# Mutating an antibody Fv against a PapB/FocB family regulator

The target was a PapB/FocB family fimbrial expression transcriptional regulator from Escherichia coli.

Target sequence: MASFEKIDEFDKELFCGEVDEMHFYLLVAVSSIHSKKIILAMKDYLVCGYSRKTVCEMHNVNNGYLSISLARLRRIHYYIKRMIPFYNIDENWGGNGLH

Starting Fv, numbered sequentially along each chain: VH: QVQLQESGPGLVKPSETLSLTCTVSGGSISSSYYAWGWIRQPPGKGLEWIGSIFSSGTAYYNPSLKSRVTISVDTSKNQFSLKMNSMTAADTAVYYCARAKSPGKKPPPGISILFLDYWGQGTLVTVSS VL: QSALTQPPSVSGAPGQRVAISCTGSSAVLNDGYRVHWYQQLPRTAPKLLIYGNDKRPSGVPDRFSGSQSGTSASLVITGLQPEDEADYFCQSFDEDEDALVFGTGTKVTVL

The two are predicted to dock like this:
Amino acid sequence: MASFEKIDEFDKELFCGEVDEMHFYLLVAVSSIHSKKIILAMKDYLVCGYSRKTVCEMHNVNNGYLSISLARLRRIHYYIKRMIPFYNIDENWGGNGLH
Amino acid sequence: QVQLQESGPGLVKPSETLSLTCTVSGGSISSSYYAWGWIRQPPGKGLEWIGSIFSSGTAYYNPSLKSRVTISVDTSKNQFSLKMNSMTAADTAVYYCARAKSPGKKPPPGISILFLDYWGQGTLVTVSS
Amino acid sequence: QSALTQPPSVSGAPGQRVAISCTGSSAVLNDGYRVHWYQQLPRTAPKLLIYGNDKRPSGVPDRFSGSQSGTSASLVITGLQPEDEADYFCQSFDEDEDALVFGTGTKVTVL
């Protein structure tokens, strides 16, 4: 696990209110989470910056379910950061010229 | 540059109500990007958040104090206020007002991501019989 | 008693490095919320020193740095100066109490 601490240029945690909206929906898309209630609760927490208590009340979502769902997104985010070196082919392909 | 100044009585009798006002200058209290907070510090002790209010009138309170605290905002006077009922000797402290904001560029929807970027000078309130 | 604990005091000679820990339960220090730091010079109001774990507002020297990992946050002062003698407070958000919370405070003494 010490090696993951070395990729800090992409070391952005999923902090309350600091996640970009498109980034959030991409994480959801790869997560297999489909419940509209939990997705909206997580969005209000990660993207908008409402507290956990507030989003659970607003969306009638169990706090334990929110915790499990956030942990799934954070785990996905963690492994996506690990995959970035495998997608650094742009400089060798001339990808900027391809649109 | 935004400036904050507390005003109100320095002496309050036990069981009475403390009333403090914070006047904001060099900036507008009406902005949705900021909240306005009250913090206290007993002499020689640490800091305790009392509560914060948005220009909308939405207020958040420390649960330990919520039953006896009311914070209000007056946008026409560019001021916000603290009322604290049932004062005791344990409430003797320096009371600060402060401006709160979030790290991002979006209006914060609540207090979870707030920090206090500008503080007033503080006013000592002594509760004594 | 604050949910965020700091050592009561630390000391160092001019030019030395000091570190101030800020520790708490996962309700107050976690990967969902950032930690902020305030400096309180003697007989003055607190002043924002670090926000968002590691960001310095304009006018704060780069010898001040902050970090967070797990249930611990840290403020580091390198090249300690006499004017750094002050009380330092961390601040976070308590998920269980739905409240802003300050650390217990640390007095930095410059020898």
């Amino acid at each position: 696990m010490a090696s993951f601490e070395k990729i800090d240029e992409f070391d952005k945690e999923l902090f309350c209110g600091e996640v970009d909206e498109m980034h959030f929906y991409l994480l959801v898309a790869v997560s297999s989470i489909h419940s509209k209630k939990i997705i909206l609760a997580m969005k209000d927490y990660l993207v908008c910056g409402y507290s956990r208590k507030t989003v659970c009340e607003m969306h009638n979502v169990n706090n334990g379910y929110l915790s499990i769902s956030l942990a799934r997104l954070r785990r996905i985010h963690y492994y996506i950061k690990r995959m970035i070196p495998f997608y650094n082919i742009d400089e060798n392909w001339g990808g900027n010229g391809l649109h | 540059q935004v400036q904050l100044q507390e005003s109100g009585p320095g002496l309050v009798k036990p069981s009475e109500t403390l009333s403090l006002t914070c006047t904001v200058s060099g900036g507008s209290i009406s902005s949705s990007y900021y909240a306005w907070g009250w913090i206290r510090q007993p002499p020689g002790k640490g800091l305790e958040w009392i509560g914060s209010i948005f220009s909308s009138g939405t207020a958040y309170y420390n649960p330990s104090l919520k039953s006896r605290v009311t914070i209000s905002v007056d946008t026409s006077k560019n001021q916000f206020s603290l009322k604290m009922n049932s004062m005791t000797a344990a409430d003797t402290a320096v009371y600060y007002c402060a401006r709160a904001k979030s790290p991002g560029k979006k209006p914060p929807p609540g207090i979870s991501i707030l920090f206090l970027d500008y503080w007033g000078q503080g006013t000592l309130v002594t509760v004594s019989s | 008693q604050s949910a965020l604990t700091q050592p009561p005091s630390v000391s160092g000679a001019p030019g030395q490095r000091v570190a101030i820990s800020c520790t708490g339960s996962s309700a107050v220090l976690n990967d969902g919320y950032r930690v902020h730091w305030y400096q309180q010079l003697p007989r003055t109001a607190p002043k924002l020193l670090i926000y968002g774990n590691d960001k310095r507002p304009s006018g704060v020297p780069d010898r001040f740095s902050g970090s967070q990992s797990g249930t611990s946050a840290s403020l580091v002062i390198t090249g300690l100066q006499p004017e750094d003698e002050a009380d330092y407070f961390c601040q976070s958000f308590d998920e269980d109490e739905d409240a802003l919370v300050f650390g217990t405070g640390t007095k930095v003494t410059v020898l």

Nothing here was measured: all structures and outcomes are computed predictions.

## L:Y33W

The first mutation enlarged L:Y33 in CDR-L1, which rested against C16 and Y45 (H: and L: mark the binder's heavy and light chains; unprefixed residues are the target's). The mutant was predicted to underperform the parent sequence, meaning the best design so far. No reliable pose emerged, so poor accommodation of the larger ring is only a guess.

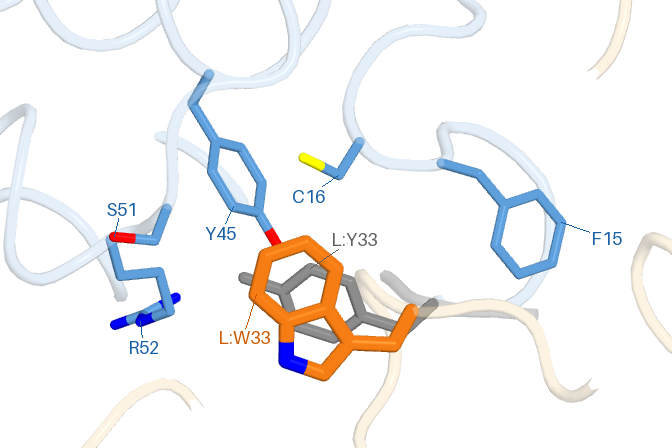
L:Y33W, with the old side chain in gray, the new one in orange and target residues, including C16 and Y45, in blue. In every panel, a dashed line is a polar contact in that particular model; only those that persist from model to model count as bonds in the text.

## L:Y33L

Leucine next replaced the same tyrosine beside C16 and Y45. Predicted affinity was about unchanged, and the parent sequence stayed. Leucine only grazed F15, while H:I113 gained contact with G17 and H:S112 lost S51. The tyrosine's ring therefore seemed dispensable.

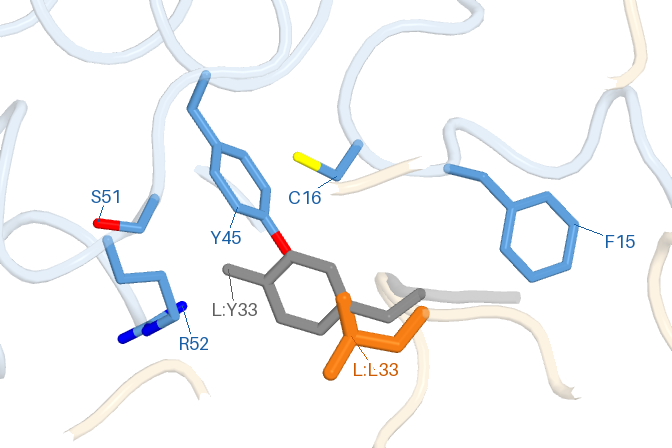
L:Y33L near F15, C16 and Y45.

## L:E95Y

L:E95 in CDR-L3 lay against R52 and formed a salt bridge with it. For modelled binding, tyrosine was harmful, and it was dropped. The complex could not be placed with confidence, but losing the charge that complemented R52 is a plausible cause.

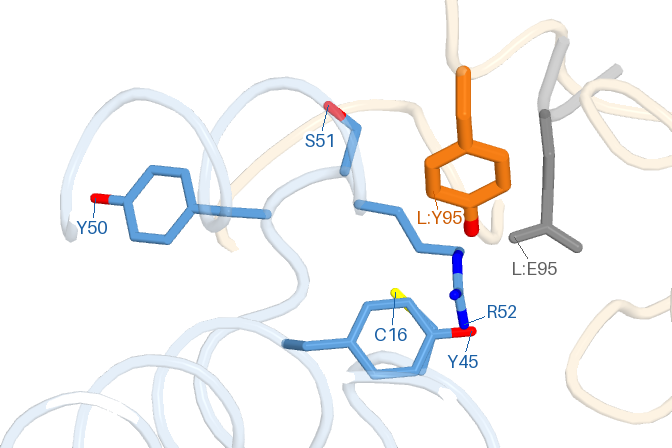
L:E95Y near Y50, S51 and R52.

## L:G32V

L:G32 in CDR-L1 shared a main-chain hydrogen bond with C16. Valine marked a computed regression from the parent sequence and gave no dependable pose. Its branching close to the backbone may have disfavored a loop shape that glycine allowed.

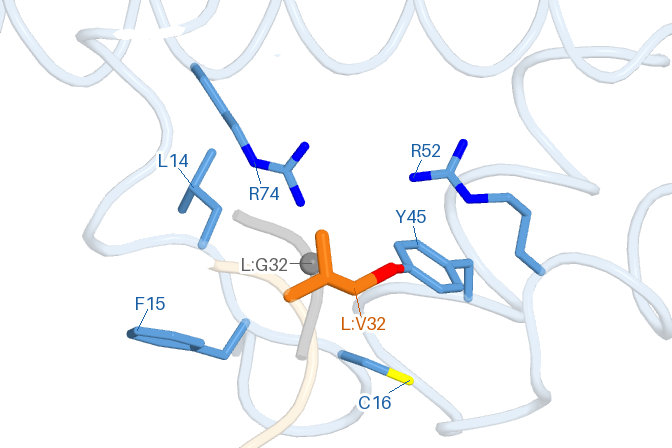
L:G32V near C16, Y45 and R74.

## H:P109H

H:P109 in CDR-H3 sat against C48, G49 and Y50. With histidine there, the binder was predicted to perform like the parent sequence, which was retained. Histidine still touched C48 and Y50, suggesting that another ring could cover this patch. Elsewhere, H:K106 bonded to the V19 backbone and L:D31 met K12, without net benefit.

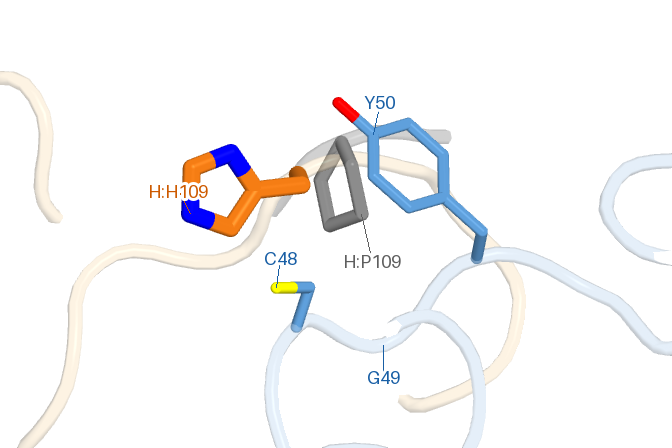
H:P109H beside C48, G49 and Y50.

## L:G32D

This mutation put an acid in place of the glycine bonded to the C16 backbone. It left expected affinity about where it was and was not kept.

Aspartate formed salt bridges with K12 and R52 and a hydrogen bond with Y45, but the pose shifted. CDR-H3 gained contacts with C48 and G17 and lost packing against G49 and S51, while L:R34 lost its packing against E18. The gains and losses may have cancelled.

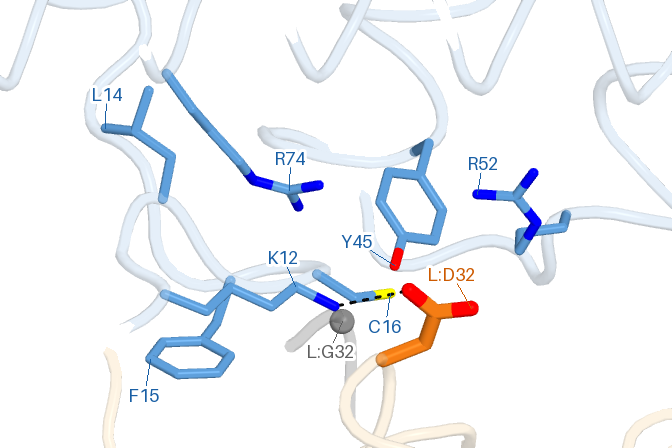
L:G32D near K12, Y45 and R52.

## L:G32W

The same glycine, whose contact was its backbone bond to C16, then became tryptophan. For predicted binding this was beneficial, and the mutant became the parent sequence. The indole lay against the helical residues Y45, L70 and R74, and neighboring L:D31 gained a backbone hydrogen bond to R74. The broad ring probably buried surface that glycine could not reach.

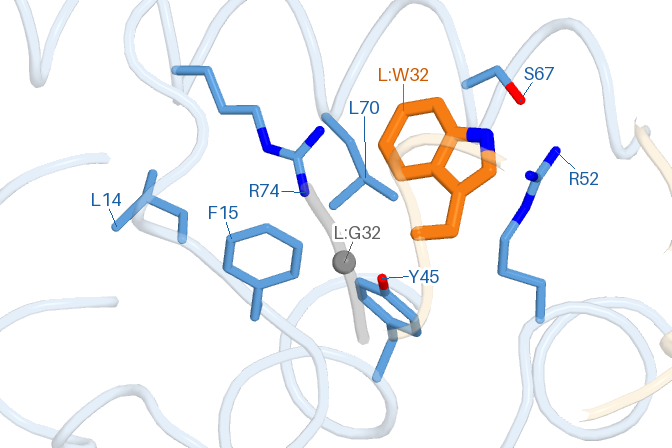
L:G32W near Y45, L70 and R74.

## H:K106W

H:K106 in CDR-H3 only brushed G17, V19 and V47. Tryptophan was a modelled step back from the parent sequence and was discarded. It found no stable contact with the target, so the mutation apparently traded a flexible, soluble side chain for unused hydrophobic bulk.

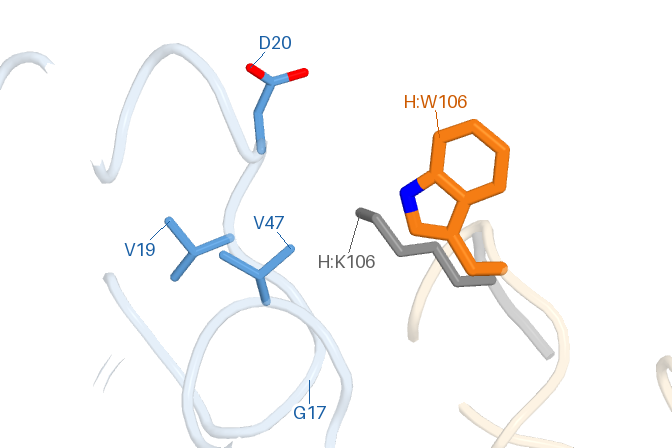
H:K106W near G17, V19, D20 and V47.

## H:A100G, H:I113G, L:W32S and L:D98E

Of these residues, H:A100 had no lasting target contact, H:I113 touched C16, L:W32 covered Y45, L70 and R74, and L:D98 skimmed S51 and K53. The mutant fell short of the parent sequence in the prediction, and none of its mutations was kept. Its pose was uncertain. Removing large nonpolar side chains could explain the loss, but no single mutation can be blamed.

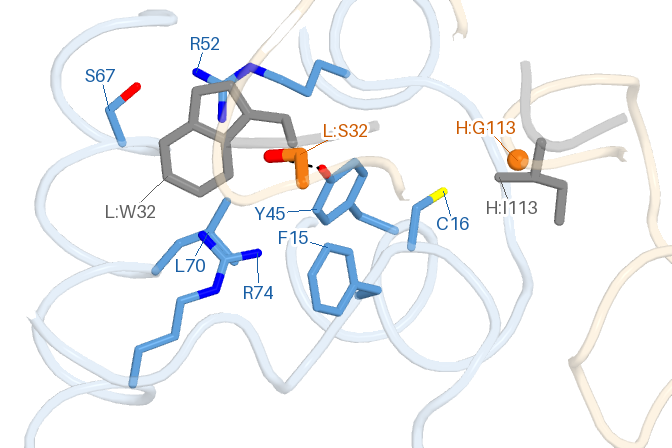
L:W32S and H:I113G near C16, Y45, L70 and R74.

## H:P108K

H:P108 in CDR-H3 made no consistent contact with the target. Lysine raised predicted affinity and joined the parent sequence. It hydrogen-bonded to the backbone of G17 and V47. In addition, H:K106 gained a salt bridge with D20, H:G110 a main-chain bond with C48, and L:D98 contact with K53. A long amine-tipped side chain suits exposed carbonyls, and removing proline may also have let the loop settle.

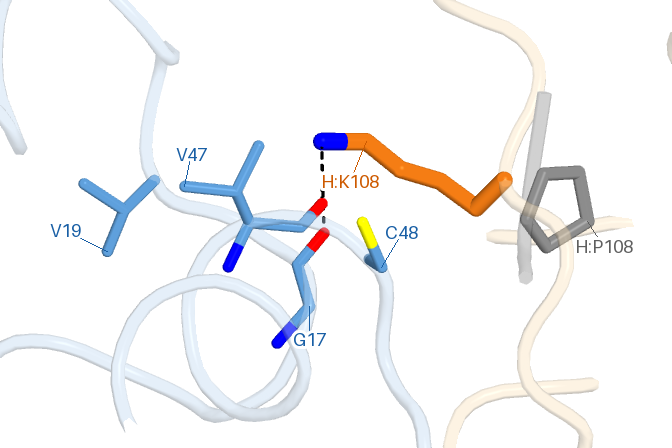
H:P108K near G17, V47 and C48, with the old binder laid onto the new pose.

## H:P109W, L:D31V, L:W32A and L:R34E

H:P109 rested on C48 and Y50. L:D31 paired with R74, though it also lay near the like-charged E13. L:W32 now touched Y45, L46, L70 and R74 and bonded to the C16 backbone, while L:R34 contacted F15 and formed a salt bridge with E18.

Changing all four was very harmful to computed binding, and the parent sequence stood. No trustworthy pose remained. Lost aromatic packing, lost salt bridges and an acid facing E18 could each have contributed.

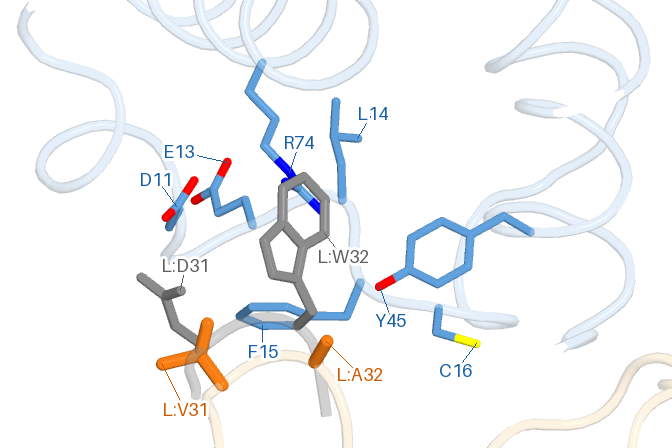
L:W32A and L:D31V near E13, C16, Y45 and R74.

## L:W32Y

A smaller aromatic replaced the tryptophan spanning Y45, L46, L70 and R74. The result was a predicted regression. Tyrosine preserved the C16 backbone bond and the contacts with Y45 and R74, and L:D31 picked up K12, but L46 and L70 were no longer reached. Those leucines probably accounted for part of tryptophan's advantage.

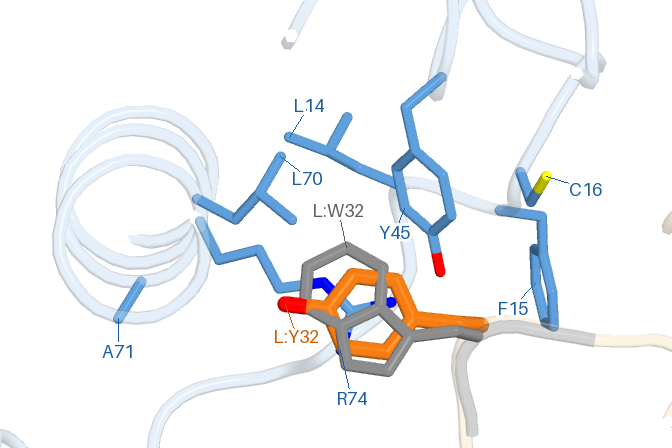
L:W32Y near Y45, L70 and R74.

## L:W32E

Glutamate then replaced the indole on that largely nonpolar patch. The modelled binder underperformed the parent sequence, so tryptophan stayed. Glutamate formed salt bridges with K12 and R74 and a hydrogen bond with Y45, yet lost the leucines and the C16 bond, and L:D31 lost its backbone bond to R74. Charges pay a price for shedding water, which may be why the new pairs did not compensate.

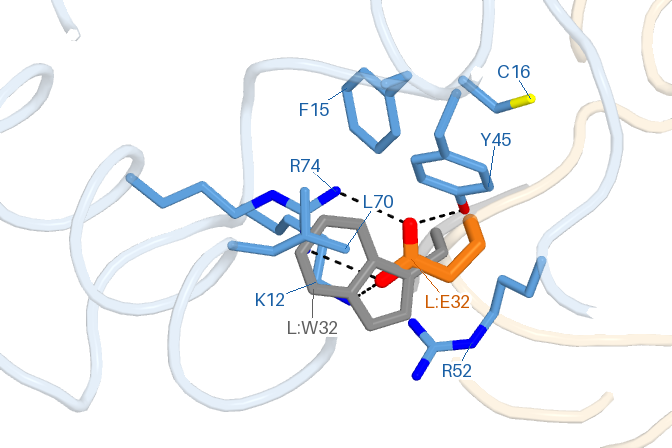
L:W32E near K12, Y45, L70 and R74.

## H:G110L

H:G110 in CDR-H3 made a main-chain hydrogen bond with C48. Leucine sharply lowered predicted affinity and was rejected. It touched C48, G49 and Y50, but the hydrogen bond vanished, H:P109 left C48 and Y50, and H:K106 lost D20. Glycine probably allowed a close approach on which the neighboring contacts depended.

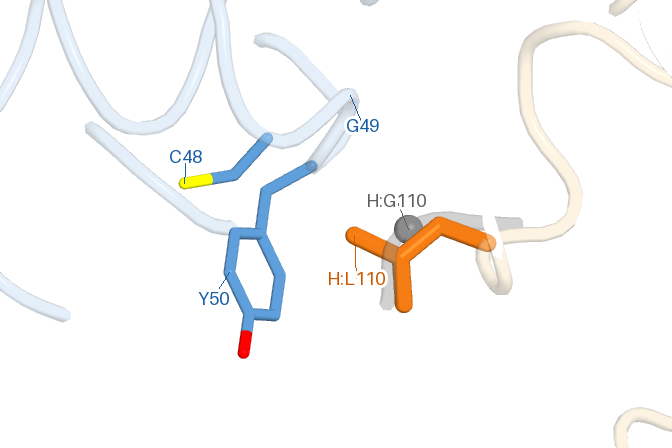
H:G110L beside C48, G49 and Y50.

## H:P103L, H:S112T, H:I113N and L:D98E

In CDR-H3, H:P103 touched E18, H:S112 hydrogen-bonded to the G49 backbone, and H:I113 lay against C16 and G17. In CDR-L3, L:D98 bonded to S51 and touched K53. Together the mutations were beneficial for predicted binding, and all entered the parent sequence.

H:L103 still touched E18. H:T112 kept the G49 bonds and added packing against C16 and G49, while H:N113 bonded to the C16 backbone. The longer L:E98 reached T54 as well as S51. Elsewhere, L:E95 gained bonds to the backbone of R52 and K53, and H:K108 lost its bond to V47. Better pairing with exposed polar groups is a likely explanation, although no mutation was tested alone.

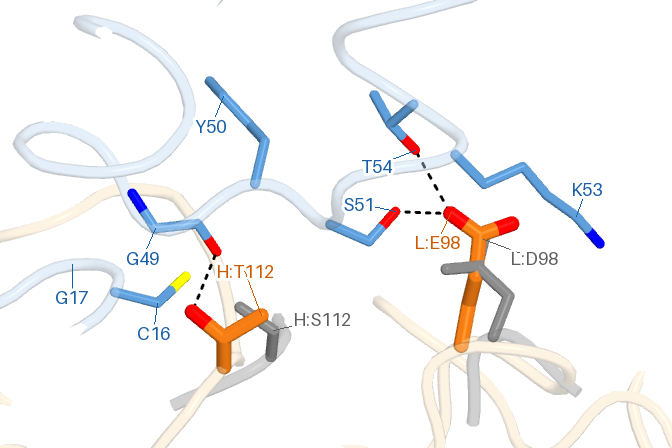
H:S112T and L:D98E near C16, G49, S51, K53 and T54.

## H:P109A

Alanine replaced the proline lying against C48 and Y50. This was a computed regression, and proline stayed. Alanine retained only Y50. Since histidine had reached both residues and been tolerated, sufficient side-chain surface seemed to matter more than proline itself.

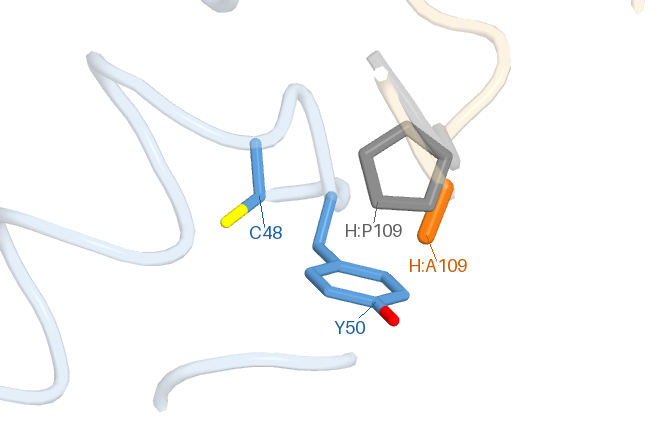
H:P109A beside C48 and Y50.

## H:T112P

H:T112 touched C16 and held the G49 backbone through both its main chain and its hydroxyl. With proline, the binder was predicted to perform far below the parent sequence. Proline touched C16 and S51 but made no bond to G49, while H:K108 lost C48 and L:W32 lost L14. Proline has neither an amide hydrogen nor a hydroxyl, which probably explains the damage.

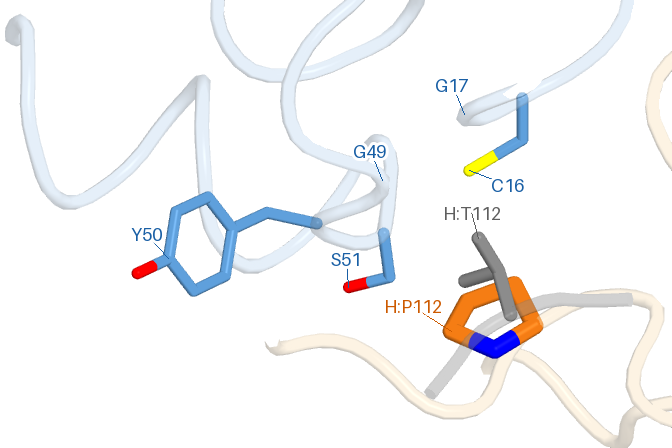
H:T112P near C16, G49 and S51.

## The final design

The best design carried L:G32W, H:P108K, H:P103L, H:S112T, H:I113N and L:D98E. It was predicted to bind far better than the starting Fv, with a confidently modelled interface.

Final sequence: VH: QVQLQESGPGLVKPSETLSLTCTVSGGSISSSYYAWGWIRQPPGKGLEWIGSIFSSGTAYYNPSLKSRVTISVDTSKNQFSLKMNSMTAADTAVYYCARAKSLGKKPKPGITNLFLDYWGQGTLVTVSS VL: QSALTQPPSVSGAPGQRVAISCTGSSAVLNDWYRVHWYQQLPRTAPKLLIYGNDKRPSGVPDRFSGSQSGTSASLVITGLQPEDEADYFCQSFDEDEEALVFGTGTKVTVL

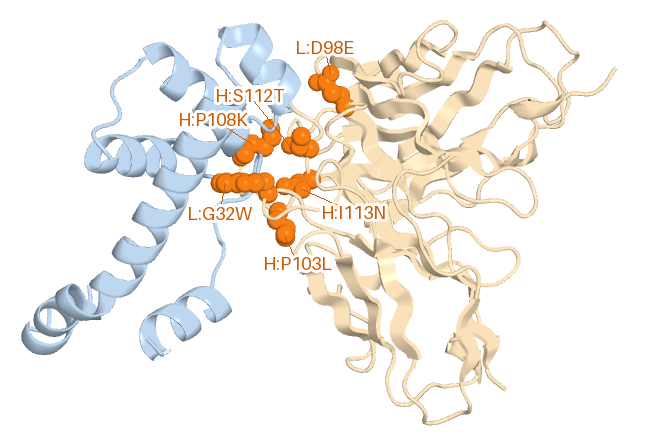
The final complex, with the target in pale blue, the binder in pale orange and side chains that differ from the start as orange spheres.

## What this target wants from a binder

On the light chain, the predictions favored tryptophan at L:32, broad enough to reach L46 and L70 as well as Y45 and R74. The best model also placed a base at L:34 opposite E18 and acids at L:95 and L:98 along S51 to T54.

In CDR-H3, they favored hydrogen bonding to the target's exposed backbone, with glycine at H:110 and serine or threonine at H:112. Lysines suited H:106 and H:108, and H:109 needed enough bulk to cover C48 and Y50. Support for H:L103, H:N113, L:E98 and threonine over serine came only as a group.

The predictions argued against shrinking or charging L:W32, enlarging L:Y33, replacing L:E95 with tyrosine, adding bulk at H:106 or H:110, and putting proline at H:112. New side-chain contacts were generally a poor exchange for the backbone bonds and nonpolar packing already in place.